The target is a bacterial DUF469 domain-containing protein.

Target sequence: MATNRSRRLRKKMRVDEFQELGFDITWTFDASVSEAEIDATVDKFIEEVIEARKLGFHGGGHIEWEGIIATQTIGKCTEEDIAAVKAFWAGQKVTQLEVSELYDIWWS

Starting nanobody, numbered sequentially along the chain: QLQLVESGGGLVQAGGSLRLSCTASGSTSRMQWFRQGPGKEREFVAVINVFIGITLYVDSVKGRFTISRDNAKNTLYLQMNSLKSEDTAVYYCAANKLLQPNYIYWGKGTRVTVSS

Predicted structure:
Amino acid sequence: MATNRSRRLRKKMRVDEFQELGFDITWTFDASVSEAEIDATVDKFIEEVIEARKLGFHGGGHIEWEGIIATQTIGKCTEEDIAAVKAFWAGQKVTQLEVSELYDIWWS
Amino acid sequence: QLQLVESGGGLVQAGGSLRLSCTASGSTSRMQWFRQGPGKEREFVAVINVFIGITLYVDSVKGRFTISRDNAKNTLYLQMNSLKSEDTAVYYCAANKLLQPNYIYWGKGTRVTVSS
């Protein structure tokens, strides 16, 4: 029986096989977009992209939005996740969208 | 460019408490405290992910130090309780600017001296 102490420590510290990768995101709605439209669009983003891919969005805004995207459990976002996020926002009434590369959300 | 300004350092008796602050000039993703004691290498103390709000600490400060953040003020705190002489160090704030996860900005540090 293998001991779980070093595995438990690796998991607690989010290192090695327990590394977590995420990415940052910002977007800005066109000034013409109403509050109701903003709410509906963000809800759609959360449901169709974030939850559907078992991700979490952690952030906020009104006209200008910022936050981080990570997995719902210990895990790593992928380039496909970034692509899906970009694809969603390409069809929306925004004046800017920026995403970062994947990075370790805990350790530099 | 992101600027980090620490404050709150000083002289304190062992067993005492001190709160450090670090104000960032813009949006950040990770914020951290490091410290460097006399004749020692700089060591990690604590980290918070600004949006997720979860924290990690070096073992030597768990239960005594608390990292926290006031999002409205872009200000990072380190509450230090039950201070020991070994906590004497220059404390540095460090942060990643949002969208720039591979570049760490550093403050100039604030000195904490714990006397017995």
């Amino acid at each position: 029986m293998a001991t779980n102490r070093s595995r438990r420590l690796r998991k607690k510290m989010r290192v090695d096989e327990f590394q977590e990768l995420g990415f940052d995101i910002t977007w800005t709605f066109d000034a013409s977009v109403s509050e109701a439209e903003i709410d509906a669009t963000v809800d759609k983003f959360i449901e169709e992209v974030i939850e559907a891919r078992k991700l979490g969005f952690h952030g906020g805004g009104h006209i200008e939005w910022e936050g981080i995207i990570a997995t719902q459990t210990i895990g790593k976002c992928t380039e496909e996740d970034i692509a899906a996020v970009k694809a969603f926002w390409a069809g929306q009434k925004v004046t800017q969208l920026e995403v970062s590369e994947l990075y370790d959300i805990w350790w530099s | 460019q992101l600027q980090l300004v620490e404050s709150g350092g000083g002289l304190v008796q062992a067993g005492g408490s001190l709160r450090l602050s670090c104000t960032a000039s813009g949006s950040t993703s990770r914020m951290q405290w490091f410290r460097q004691g006399p004749g020692k290498e700089r060591e990690f103390v604590a980290v918070i992910n600004v949006f997720i709000g979860i924290t990690l600490y070096v073992d030597s400060v768990k239960g005594r130090f608390t990292i926290s953040r006031d999002n409205a003020k872009n200000t990072l705190y380190l509450q230090m309780n039950s201070l020991k002489s070994e906590d004497t160090a220059v404390y540095y704030c460090a942060a990643n600017k949002l969208l720039q996860p591979n570049y760490i900005y550093w403050g100039k540090g604030t000195r904490v001296t714990v006397s017995s």

All structures and binding outcomes here are computed, and none has been measured.

## Round 1: positions 30 and 99

Arg30Tyr and Leu99Lys make predicted binding far weaker than the starting design's. Binder Arg30 originally hydrogen-bonds to the backbone of target Asp104 and Trp107, while binder Leu99 lies against target Asp24, Thr26, Glu98 and Val99. The variant cannot be placed reliably, so its contacts offer no explanation.

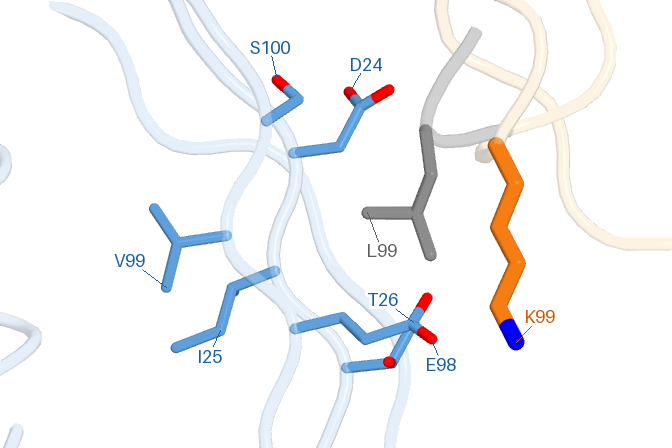
Leu99Lys near target Asp24 and Glu98, with the old side chain gray, the new orange and target residues blue. The close-ups each come from a single predicted structure, whose polar contacts are dashed; some don't hold up in repeat predictions, and the text doesn't count them.

## Round 2: positions 27 and 101

Ser27Arg with Pro101Tyr is expected to hurt. The arginine replaces a hydrogen bond to target Glu66 with a salt bridge. The tyrosine hydrogen-bonds to target Glu101, but binder Asn102 loses its own bond there, so the new interactions largely replace existing ones.

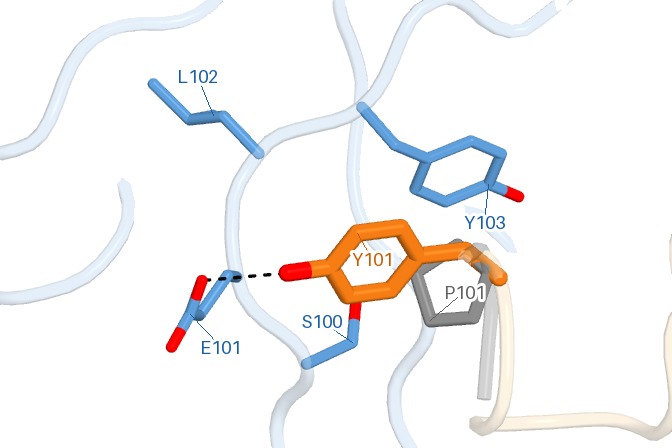
Pro101Tyr beside target Ser100, Glu101 and Tyr103.

## Round 3: positions 29 and 56

With Ser29Asp and Leu56Phe, predicted binding is much weaker, and no dependable complex emerges. Aspartate may be repelled by nearby target Asp24, or phenylalanine may fit poorly where leucine meets target Trp106 and Trp107.

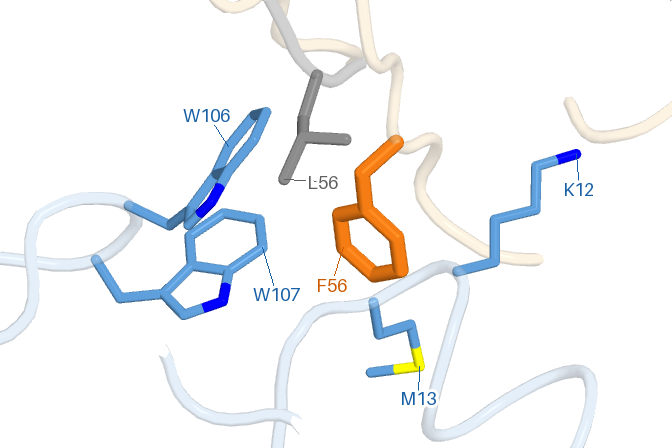
Leu56Phe beside target Trp106 and Trp107.

## Round 4: position 29

Ser29Arg weakens predicted binding. Where serine only grazes the surface, arginine forms a salt bridge with target Asp24 and a hydrogen bond with target Tyr103. However, binder Ser27 loses its bond to target Glu66, suggesting that accommodating the long side chain has a cost.

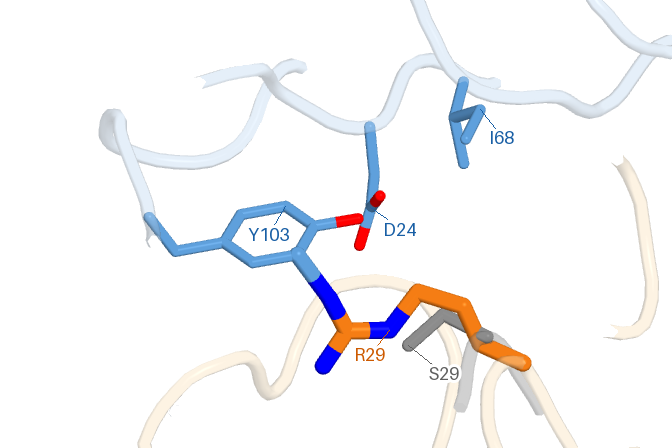
Ser29Arg among target Asp24, Ile68 and Tyr103.

## Round 5: positions 51 and 101

Phe51Tyr and Pro101Tyr are together expected to help, and both enter the running best. Binder Tyr51 keeps the ring's contacts, including target His58 and Ile68, and hydrogen-bonds to target Glu66 as binder Ser27 lets go. Binder Tyr101 again bonds to target Glu101. Since Pro101Tyr also appears in round 2, the hydroxyl at 51 is a plausible contributor, though it is never tested alone.

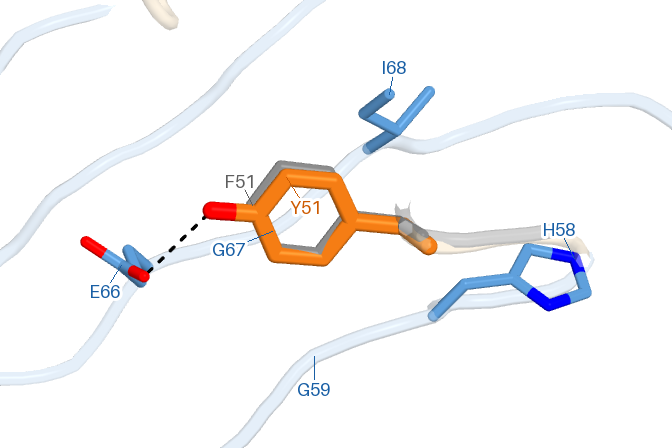
Phe51Tyr with target His58, Glu66 and Ile68.

## Round 6: positions 27 and 52

Ser27Arg plus Ile52Gln gives weaker predicted binding than the running best. Arginine again pairs with target Glu66, and glutamine retains isoleucine's contact with target His58. Binder Leu98 leaves target Ile68, so poorer hydrophobic packing may outweigh the salt bridge.

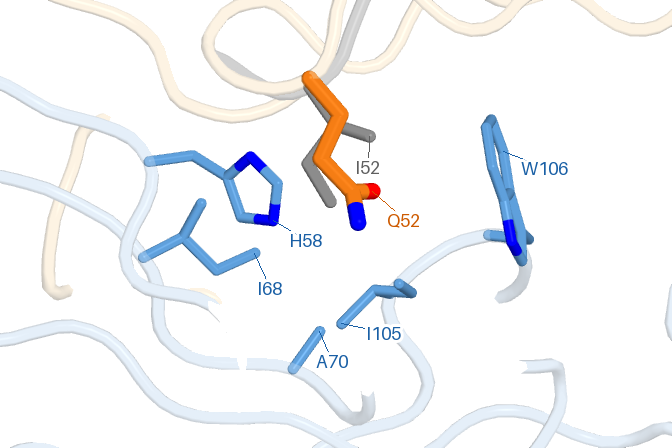
Ile52Gln near target His58 and Ile68.

## Round 7: positions 54 and 101

Ile54Ser and Tyr101Gly strengthen predicted binding and are carried forward. Serine still touches target Trp106, while glycine gives up the bond to target Glu101. Binder Leu99 now reaches target Ile25, and binder Asn102 hydrogen-bonds to the backbone of target Leu102. Glycine may let this loop settle better, but the two changes' effects cannot be separated.

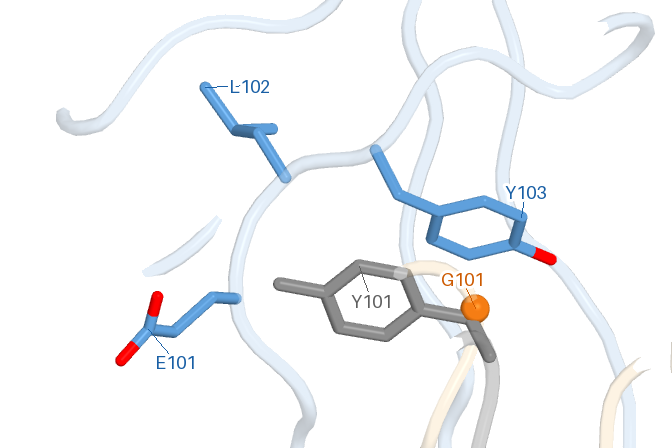
Tyr101Gly beside target Glu101, Leu102 and Tyr103.

## Round 8: positions 30 and 32

Arg30Thr with Gln32Tyr is expected to hurt badly. Threonine only brushes target Ile105, losing arginine's bond to the target Asp104 backbone and its contacts with target Trp106 and Ser108. It is probably too short to substitute. Binder position 32 makes little contact before or after.

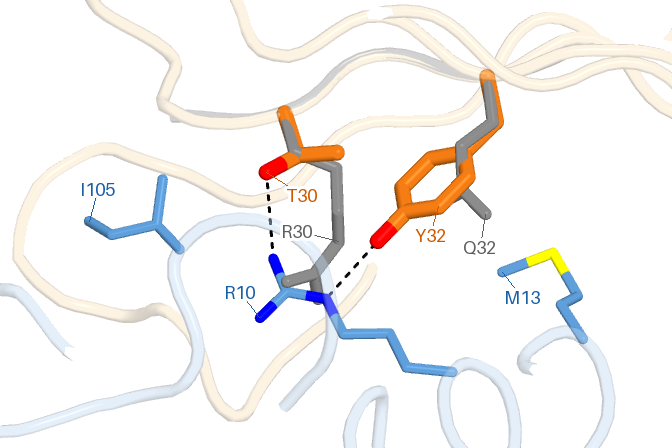
Arg30Thr and Gln32Tyr near target Arg10, Met13 and Ile105, with the old binder overlaid on the new pose.

## Round 9: positions 30 and 54

After Arg30Val and Ser54Phe, predicted binding is far weaker. No reliable arrangement is found. Valine cannot supply arginine's side-chain hydrogen bonds, a likely problem, although a bulky ring beside target Trp106 could also contribute.

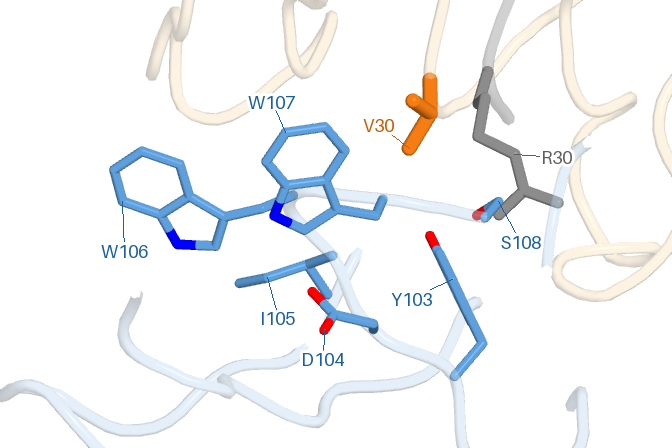
Arg30Val alongside target Tyr103 through Ser108.

## Round 10: positions 52 and 54

Ile52Tyr and Ser54Ile sharply weaken predicted binding. Binder position 52 trades target His58 for target Glu20, Ile105 and Trp106, while position 54 stays on Trp106. Binder Tyr51 loses target Glu66 and Gly67, suggesting that the larger neighbour displaces the loop.

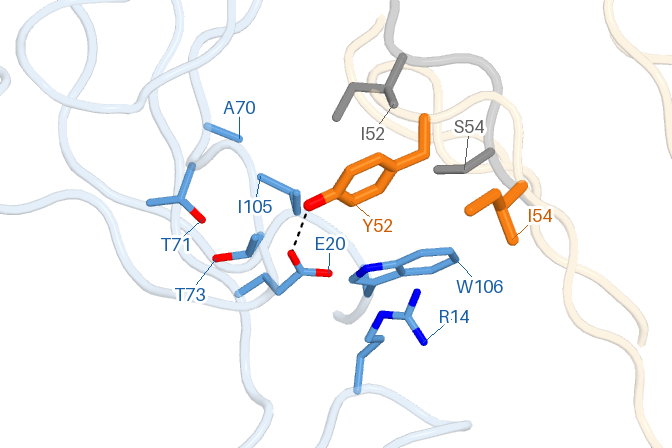
Ile52Tyr and Ser54Ile near target Glu20, Ile105 and Trp106.

## Round 11: position 49

Asn49Leu is expected to help and joins the running best. Asparagine's hydrogen bond to the target Ile105 backbone gives way to leucine resting against target Ile105 and Trp106. Binder Arg30 picks up a bond to that backbone, and binder Ile52 regains target Ile68. A nonpolar side chain seems to suit this hydrophobic patch better.

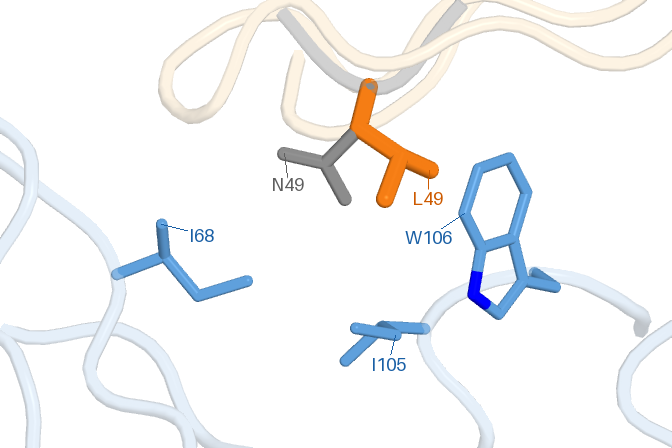
Asn49Leu among target Ile68, Ile105 and Trp106.

## Round 12: position 99

Leu99Tyr leaves predicted binding much weaker. Its backbone hydrogen bond to target Asp24 survives, but the ring lies along target Glu98, Val99 and Ser100, abandoning leucine's packing against target Asp24, Ile25 and Thr26. Tyrosine appears too large for leucine's place between these strands.

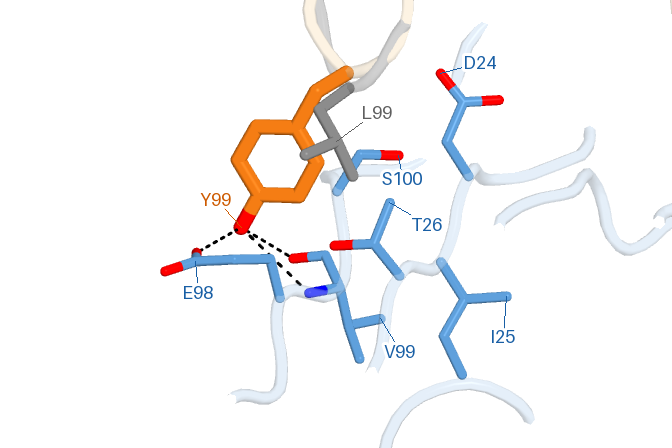
Leu99Tyr with target Asp24 through Thr26 and Glu98 through Ser100.

## Round 13: position 98

Leu98Arg makes little difference to predicted binding and is not kept. Leucine touches target Asp24 and Glu66, whereas arginine forms a salt bridge with Glu66 and a hydrogen bond with target Thr26. Binder Leu99 meanwhile loses target Ile25 and Thr26, perhaps cancelling the gain.

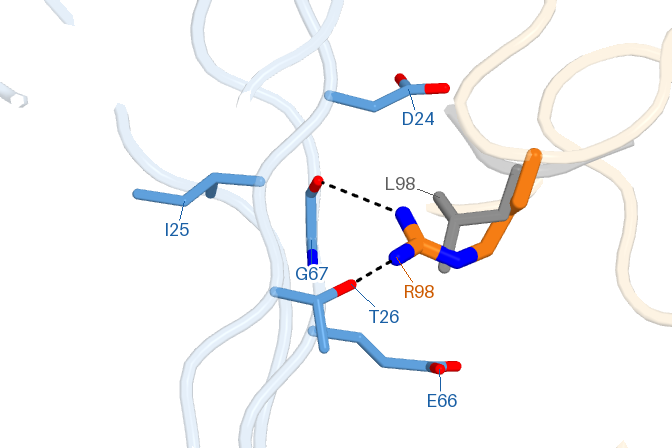
Leu98Arg near target Asp24, Thr26 and Glu66.

## Round 14: positions 54 and 99

Combining Ser54Trp and Leu99Ile is expected to hurt. Tryptophan stays against target Trp106, and isoleucine keeps leucine's partners while adding target Val99. Binder Asn102 loses its bond to the target Leu102 backbone, but otherwise the contacts explain little.

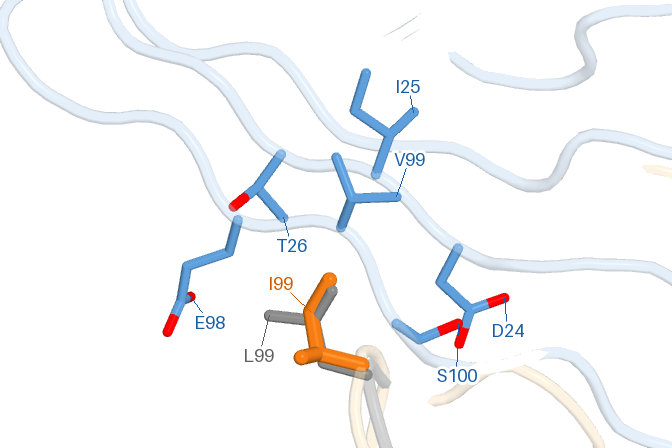
Leu99Ile near target Asp24, Thr26 and Val99.

## Round 15: positions 52 and 56

With Ile52Asn and Leu56Arg, predicted binding weakens greatly. Asparagine loses isoleucine's hold on target His58 and Ile68, and binder Tyr51 separates from target Glu66. Arginine keeps both tryptophan contacts and bonds to the target Lys12 backbone, but nearby target Arg14 may repel it.

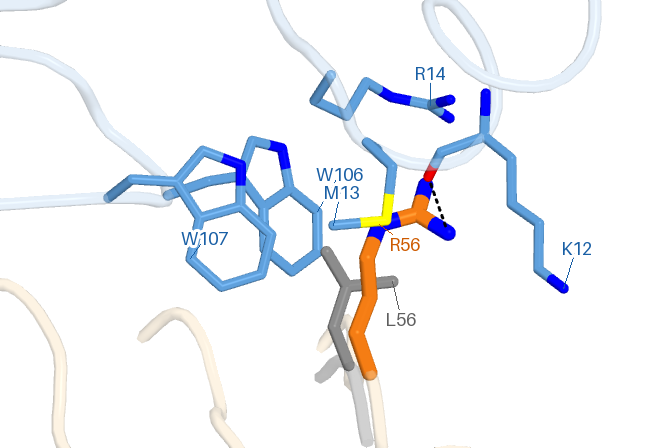
Leu56Arg near target Lys12, Arg14, Trp106 and Trp107.

## Round 16: positions 29 and 56

Ser29Tyr and Leu56Asp are expected to hurt severely. Tyrosine makes fuller contact with target Tyr103 than serine does. Aspartate forms a salt bridge with target Arg14 but loses leucine's contacts with target Met13, Trp106 and Trp107, probably a poor exchange.

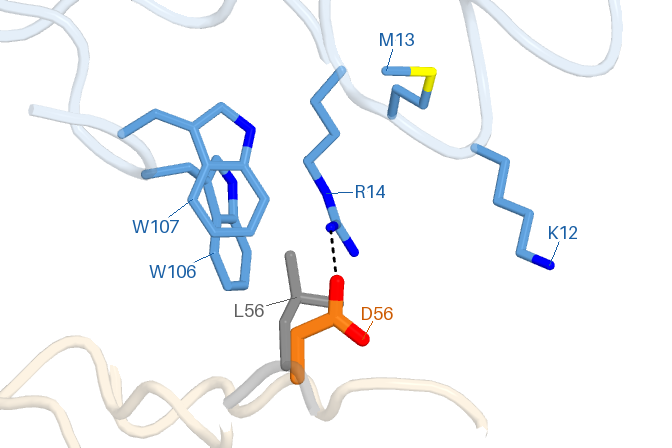
Leu56Asp near target Met13, Arg14, Trp106 and Trp107.

## Overall best design

The round 11 design is the overall best. It carries Asn49Leu, Phe51Tyr, Ile54Ser and Pro101Gly, and its predicted binding is far stronger than the start's, with a confidently modelled interface.

Final sequence: QLQLVESGGGLVQAGGSLRLSCTASGSTSRMQWFRQGPGKEREFVAVILVYIGSTLYVDSVKGRFTISRDNAKNTLYLQMNSLKSEDTAVYYCAANKLLQGNYIYWGKGTRVTVSS

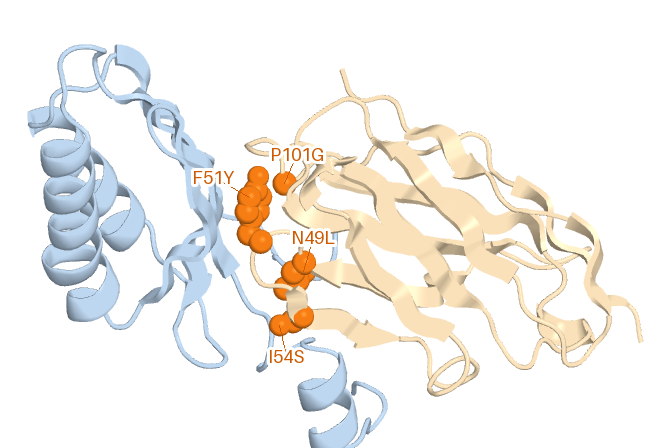
The final complex, with the target pale blue, the binder pale orange and side chains differing from the start as orange spheres.

## What this target wants

The predictions favor hydrophobic cover for target Ile105, Trp106 and Trp107, supplied by binder Phe44, Val47, Leu49 and Leu56, with binder Arg30 hydrogen-bonding to the adjoining backbone. On the target's strands, they favor binder Tyr51 bonded to target Glu66, aliphatic binder Ile52 against target His58 and Ile68, and binder Leu99 along target Asp24 through Thr26. Small residues at binder positions 54 and 101 are favored as a pair, and position 98 accepts leucine or arginine.

Single changes argue against arginine at binder position 29 and tyrosine at 99. Paired changes suggest, less directly, avoiding any replacement of Arg30, arginine at 27, polar or aromatic residues at 52, and either charge at 56. No variant with an added salt bridge improves predicted binding, so preserving packing and backbone hydrogen bonds appears to matter more than adding charge.